# Interface changes in a nanobody designed against a PIN family toxin

The target is a putative bacterial toxin-antitoxin system toxin component of the PIN family.

Target sequence: MSDSKRFVIDSNLLISRLLLPDSASARAVRCALACGTLLFSKESLTELGQVLQRPKFDRYLTLPERRHFLLLLHRIGQEVVITRRVQACRDPKDDMILEVALNGQAHAIITGDKDLLVLHPYLGVPILTAAQFLETYGSDAAL

Starting nanobody, numbered sequentially along the chain: DVQLVESGGGLVQPGGSLRLSCAASESNYIIRYAAWYRQGPGEQRELVAVIDVFGGTDYADSVKGRFTISRDNAKNMVYLLMSNLRPEDTAVYYCNRGRGGPWGQGTQVTVSS

Every structure and binding outcome described here comes from computation rather than experiment.

## G56E, T57W, D58Y and R97F

With G56E, T57W, D58Y and R97F, predicted affinity decreases relative to the starting design, which remains the baseline. Binder D58 gives up a salt bridge with target R30, and position 57 loses its backbone hydrogen bond to the same arginine. The new W57 lies against target R30, A142 and L143, but E56, Y58 and F97 find no lasting partner, and the binder shifts. Losing the polar bonds to R30 is a plausible cause, although no single change is isolated.

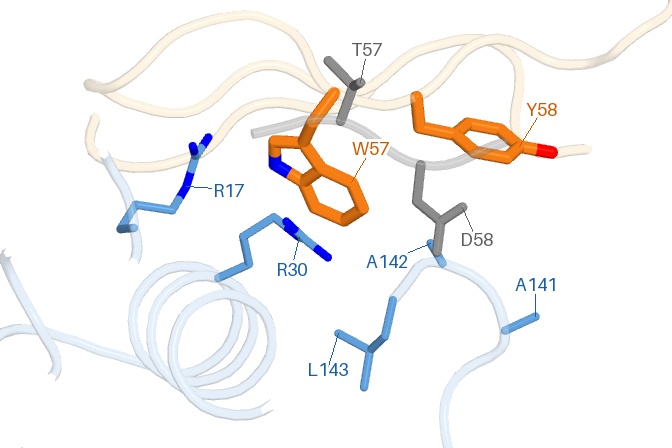
T57W and D58Y near target R17, R30 and A141–L143, with old side chains gray, new ones orange and target residues blue. Each close-up shows one of several predicted models, with close polar atoms joined by dashes; the text follows the consensus of the predictions, so the two can differ.

## F54R, G55Q, G98R and R99L

The combination of F54R, G55Q, G98R and R99L is predicted to weaken binding greatly, and it yields no reliable model of the complex. In the baseline, F54 of CDR2 nestles among target R17, V29, L33, F69 and L72, while R99 of CDR3 bonds with target S139 and D140. Both glycines are peripheral. Placing a charged arginine in the mostly hydrophobic site of F54 probably contributes to the loss.

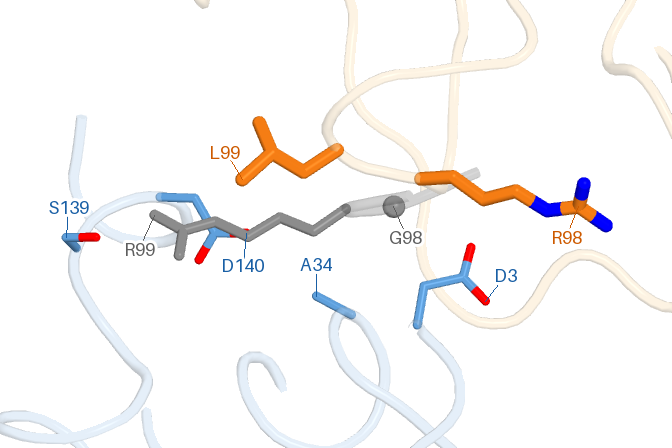
R99L and G98R overlaid on the baseline pose, near target D3, A34, S139 and D140.

## V53K and Y59W

Pairing V53K with Y59W in CDR2 is computed to be highly unfavorable. Binder V53 ordinarily rests on target L72 and I76, whereas Y59 only grazes target L143. The variant cannot be placed with confidence. A lysine charge facing aliphatic side chains is a likely problem, but the bulk of tryptophan may also matter.

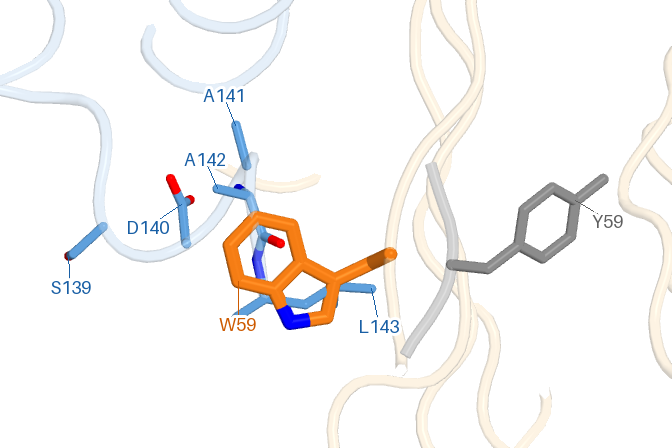
Y59W overlaid on the baseline pose, beside target S139–L143.

## D52N, G55D, G98I and R99P

Predicted affinity decreases sharply with D52N, G55D, G98I and R99P. These changes remove the charges behind the baseline's salt bridges from binder D52 to target R17 and from binder R99 to target D140. Replacing glycines and adding a proline may also restrict the shapes that CDR2 and CDR3 can adopt. The binding geometry is too uncertain to distinguish these explanations.

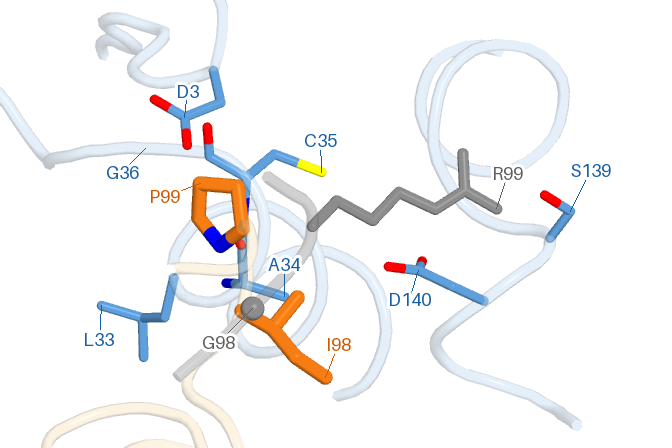
R99P and G98I overlaid on the baseline pose, near target D3, L33–G36, S139 and D140.

## R99I

On its own, R99I is predicted to be harmful. The binder's arginine forms a hydrogen bond with target S139 and a salt bridge with D140, neither of which an isoleucine side chain can provide. I99 instead leans on target C35, and binder Y33 gains a hydrogen bond to the backbone of target A141. These gains apparently fall short of replacing the long, polar side chain.

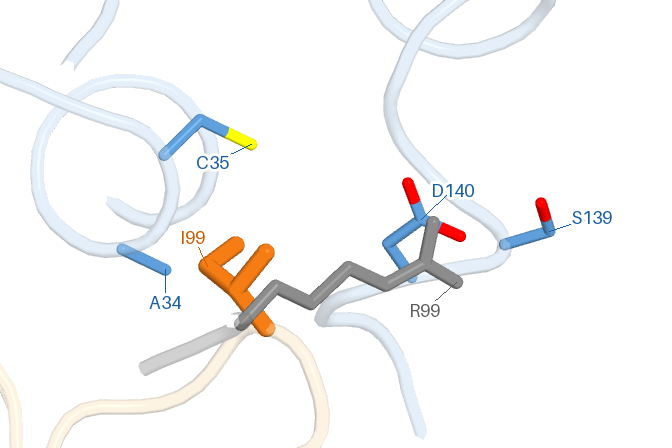
R99I with target A34, C35, S139 and D140.

## Y33H, D52L, G56A and G98K

The variant carrying Y33H, D52L, G56A and G98K shows a large decrease in predicted affinity. In the baseline, binder Y33 contacts target R30 and A34, while binder D52 lies against R30 and L33 and pairs with R17. The glycines make only marginal contact. No dependable complex emerges, perhaps because several neighbors of the target helix bearing R30 change at once.

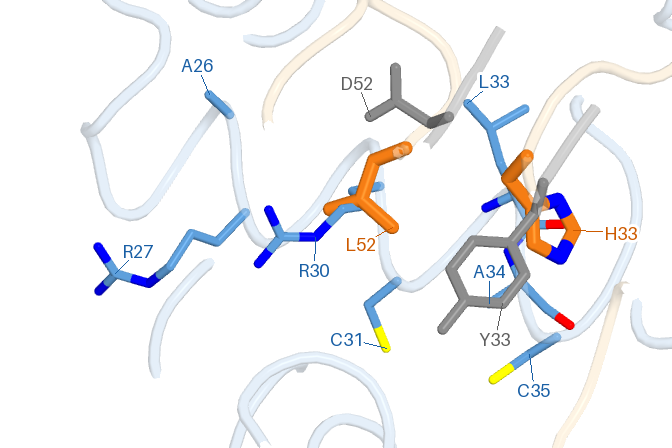
D52L and Y33H overlaid on the baseline pose, near target A26, R27, R30, L33 and A34.

## Y33F

Y33F, in CDR1, is predicted to be harmless, but it offers no advantage and is not kept. Phenylalanine covers target R30 and A34 just as tyrosine does. This suggests that the aromatic ring does the work here and that the hydroxyl is dispensable.

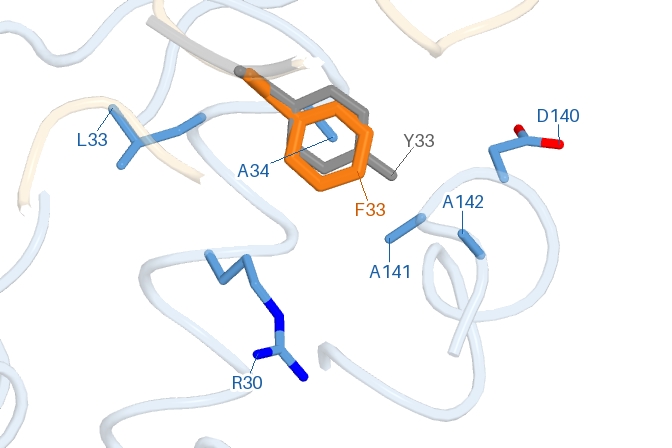
Y33F with target R30, L33, A34 and D140–A142.

## V53I and D58S

Together, V53I and D58S are predicted to strengthen binding, and both enter the baseline. Binder I53 stays against target L72 and I76, where its extra carbon may improve the fit. Position 58 trades its salt bridge with target R30 for contact with L143, and binder R32 loses a hydrogen bond to the backbone of target G36. Neither change can be credited alone, but the salt bridge is evidently expendable in this setting.

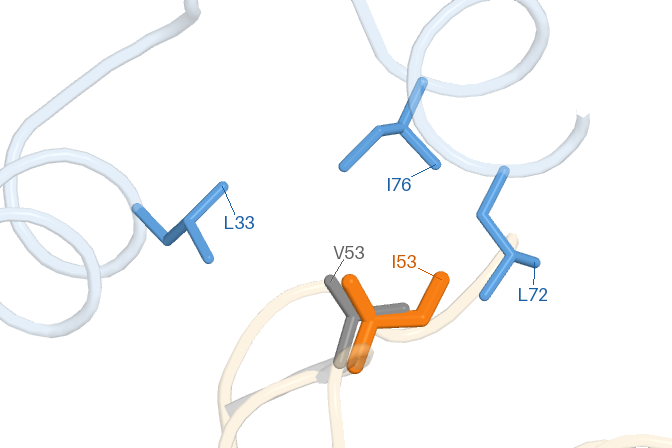
V53I with target L33, L72 and I76.

## I30E, V50G, D52K and Y59E

Introducing I30E, V50G, D52K and Y59E is computed to be very unfavorable, and the binder's position becomes uncertain. In the baseline, binder I30 touches target R75 and I76, and V50 contacts target R30 and L143 through a side chain that glycine lacks. Binder Y59 is peripheral. D52K puts a positive charge near target R17 and R30, so repulsion may compound the loss of hydrophobic packing.

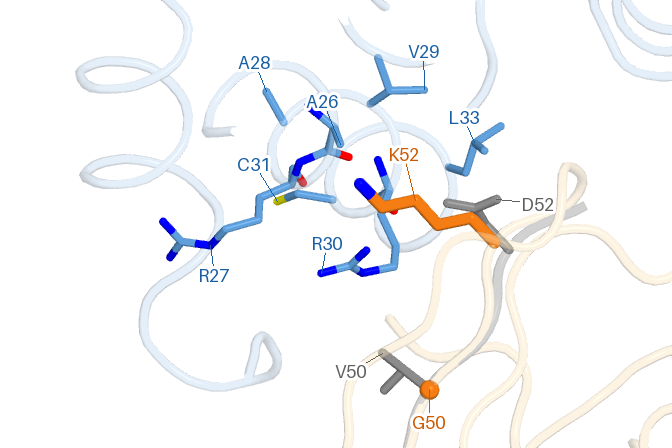
D52K and V50G overlaid on the baseline pose, near target A26–C31 and L33.

## G56D and S58R

G56D with S58R is predicted to weaken binding substantially, even though new salt bridges appear. Binder D56 pairs with target R30, R58 pairs with target D22 and hydrogen bonds to the L143 backbone, and binder R32 and R97 reach target D3. However, R58 also sits close to the like charge of R30, and binder F54 loses both its backbone hydrogen bond to target R17 and its contact with V29. Repulsion and a poorer seating of F54 may outweigh the added bonds.

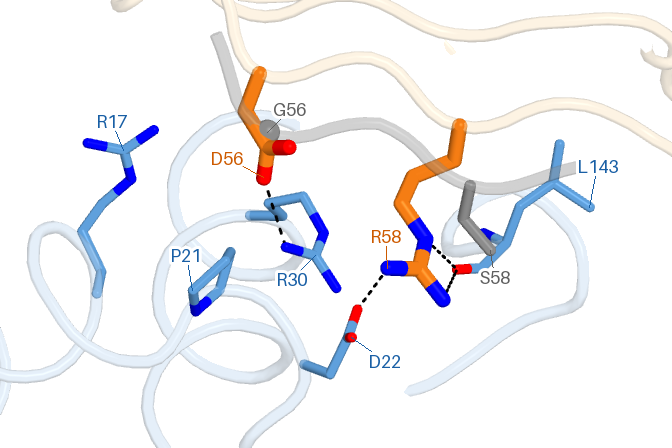
S58R and G56D with target R17, P21, D22, R30 and L143.

## I53L

The single change I53L causes a steep decrease in predicted affinity. Binder I53 sits on target L72 and I76, but the leucine variant has no trustworthy bound structure, so its contacts cannot explain the result. Valine and isoleucine both branch at the β-carbon, whereas leucine branches farther out. The position therefore seems to need a particular shape as well as hydrophobicity.

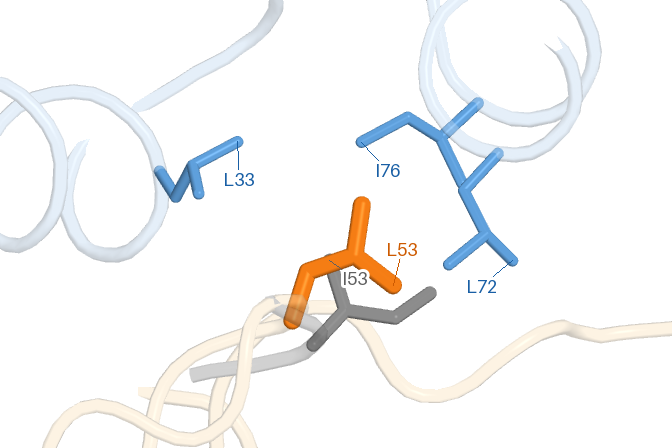
I53L with target L33, L72 and I76.

## Y33M, G55E, S58F and R99V

As a group, Y33M, G55E, S58F and R99V are predicted to be very harmful. In the current baseline, binder Y33 covers target R30, L33 and A34, and S58 touches target L143. Binder R99 now rests on target C35 and shares a backbone hydrogen bond with A34. Losing the ring at 33 or crowding position 58 could be responsible, but the complex is too poorly defined to tell.

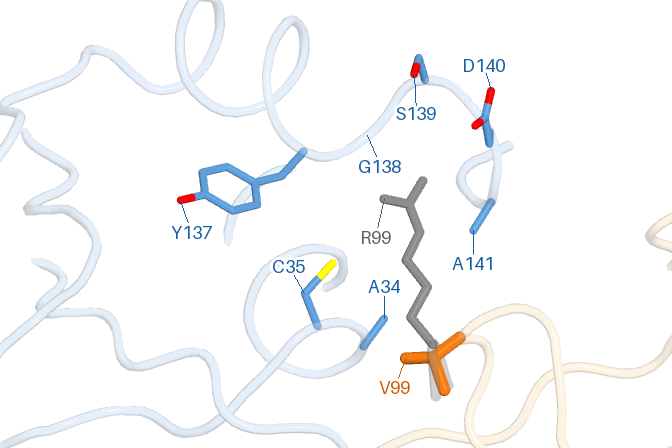
R99V overlaid on the baseline pose, near target A34, C35 and Y137–A141.

## I30V, R32E, G56L and S58D

Predicted affinity decreases markedly under I30V, R32E, G56L and S58D, with no convincing bound arrangement. Binder I30 and R32 both contact target I76 in the baseline, and G56 just brushes target R17 and R30. S58D merely restores the starting residue, so the charge reversal at 32 and the added bulk at 56 are reasonable suspects, though neither is tested alone.

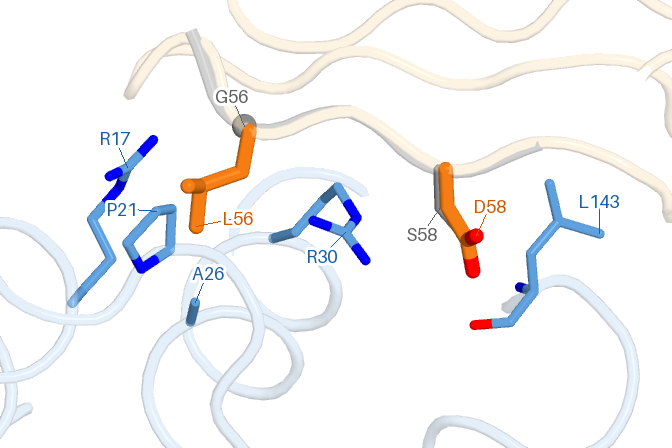
G56L and S58D overlaid on the baseline pose, near target R17, P21, A26, R30 and L143.

## G56S

G56S is computed to be favorable and joins the baseline. Where glycine hardly reaches the target, the serine in CDR2 lies against target R30 and forms a hydrogen bond with it. A small, neutral hydroxyl group appears well suited to this space. The gain comes despite the loss of the salt bridge between binder D52 and target R17.

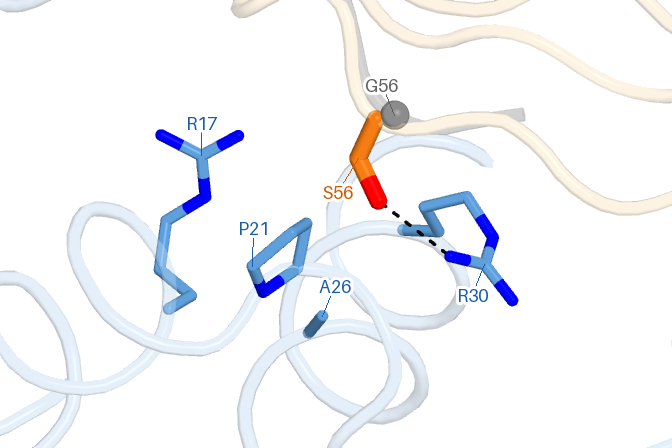
G56S with target R17, P21, A26 and R30.

## R32K

R32K leaves predicted affinity essentially unchanged, and the baseline stands. This CDR1 lysine keeps arginine's contact with target I76 and adds a hydrogen bond to the backbone of target G36. Elsewhere, binder Y33 bonds to the target A141 backbone, and binder D52 regains its salt bridge with R17. The contacts do not explain why these additions bring no benefit.

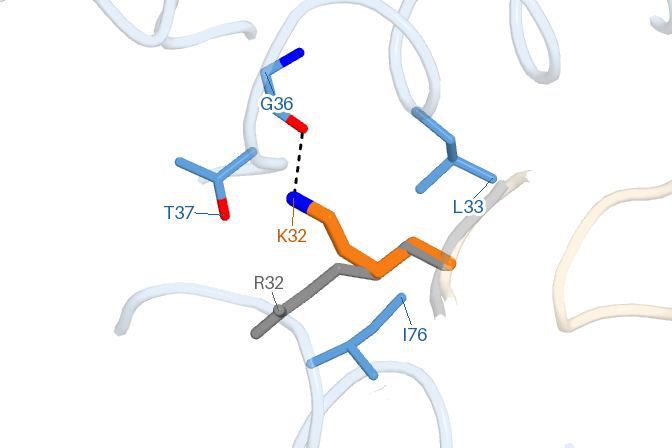
R32K with target L33, G36, T37 and I76.

## R32K and Y33F

Combining R32K with Y33F is computed to be neutral, and the pair is not adopted. Binder K32 again reaches target G36 and I76. F33 retains tyrosine's contacts with target R30, L33 and A34 and adds A141, while binder framework residue L47 loses touch with target A142. Both positions seem tolerant of changes that preserve their basic or aromatic character.

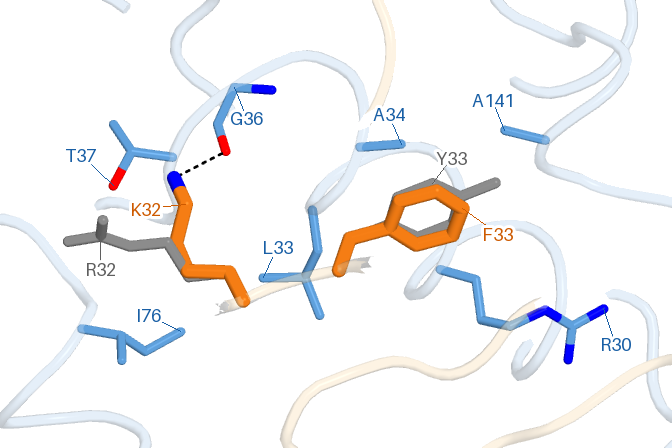
Y33F and R32K with target R30, L33, A34, G36, I76 and A141.

## I30V, R32K, T57L and R97A

Predicted affinity increases with I30V, R32K, T57L and R97A, and all four are carried forward. Binder position 30 moves its contact from target I76 to R75, and K32 bonds to the target G36 backbone. L57 forms a backbone hydrogen bond to target R30, which T57 only skims in the baseline. A97 gives up arginine's faint contact with target M1 and A34. Binder F54 also extends onto target I76, while L47 parts from target A142. Since R32K alone is neutral, the gain probably involves the other changes, whose shares cannot be separated.

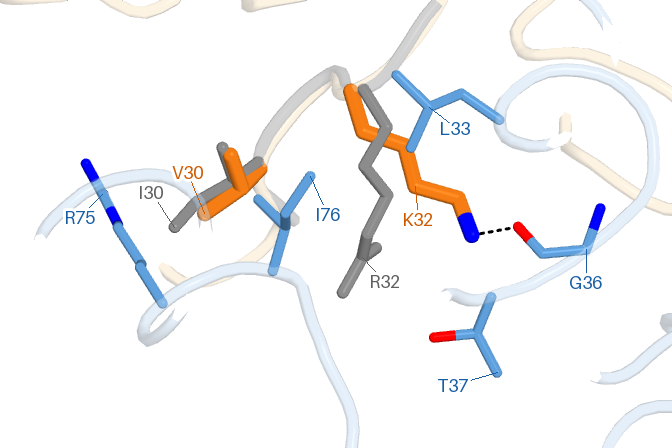
R32K and I30V with target L33, G36, T37, R75 and I76.

## D52Q, G55E, L57E and S58Q

The CDR2 changes D52Q, G55E, L57E and S58Q are predicted to weaken binding severely and are not retained. In the baseline, binder D52 lies against target R30 and L33, the L57 backbone bonds to R30, and S58 meets target L143. The variant's contacts cannot be assigned reliably. Longer polar side chains may crowd this loop, and added negative charge is evidently not enough, even beside target arginines.

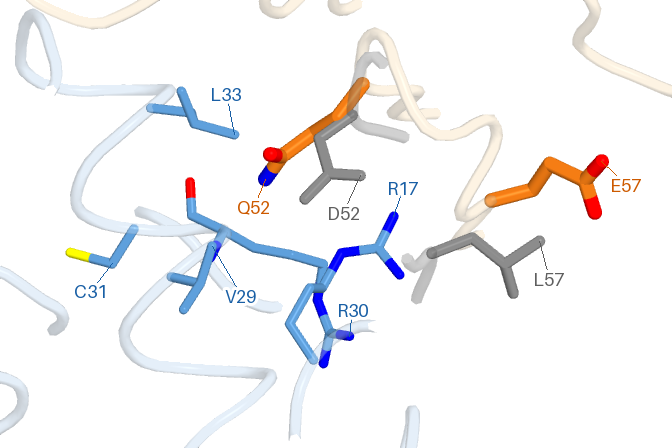
D52Q and L57E overlaid on the baseline pose, near target R17, V29–C31 and L33.

## The final design and what the predictions favor

The best design overall carries I30V, R32K, V53I, G56S, T57L, D58S and R97A. Its interface is modelled with confidence, and its predicted binding is far stronger than that of the starting design.

Final sequence: DVQLVESGGGLVQPGGSLRLSCAASESNYVIKYAAWYRQGPGEQRELVAVIDIFGSLSYADSVKGRFTISRDNAKNMVYLLMSNLRPEDTAVYYCNAGRGGPWGQGTQVTVSS

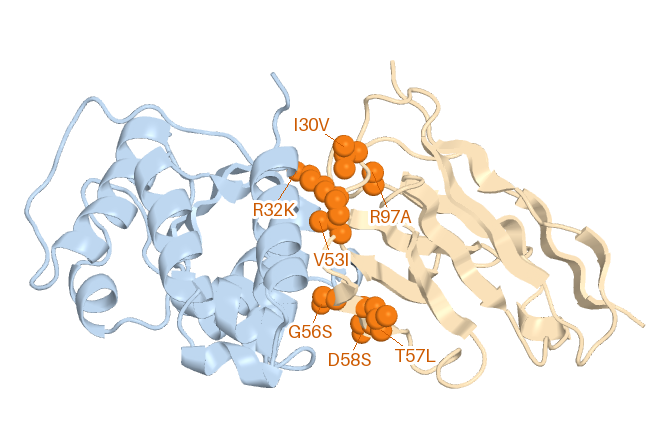
The final complex, with the target pale blue, the binder pale orange and side chains that differ from the start as orange spheres.

The predictions favor a hydrophobic center in CDR2. Binder F54 sets its ring among target V29, L33, F69, L72, L73 and I76 and bonds to R17 through its backbone. Beside it, position 53 does best with a β-branched side chain against target L72 and I76.

Around target R30, the favored binder has an aromatic ring at 33, valine at 50, aspartate at 52, a hydrogen-bonding serine at 56 and a backbone hydrogen bond from 57. At the edges, binder V30 meets target R75, and lysine or arginine at 32 meets I76. Binder L47 and a small S58 cover the target's C-terminal end, while binder R99, which is preferred to isoleucine, lies along target A34 and C35.

The predictions argue against leucine at 53 and, less directly because the changes come in groups, against charges at 53 or 54, positive residues near target R30, replacement of D52, and bulky side chains at 56 or 58. Extra salt bridges do not reliably raise predicted affinity. The favored approach is to make modest changes that preserve the fit of binder I53 and F54.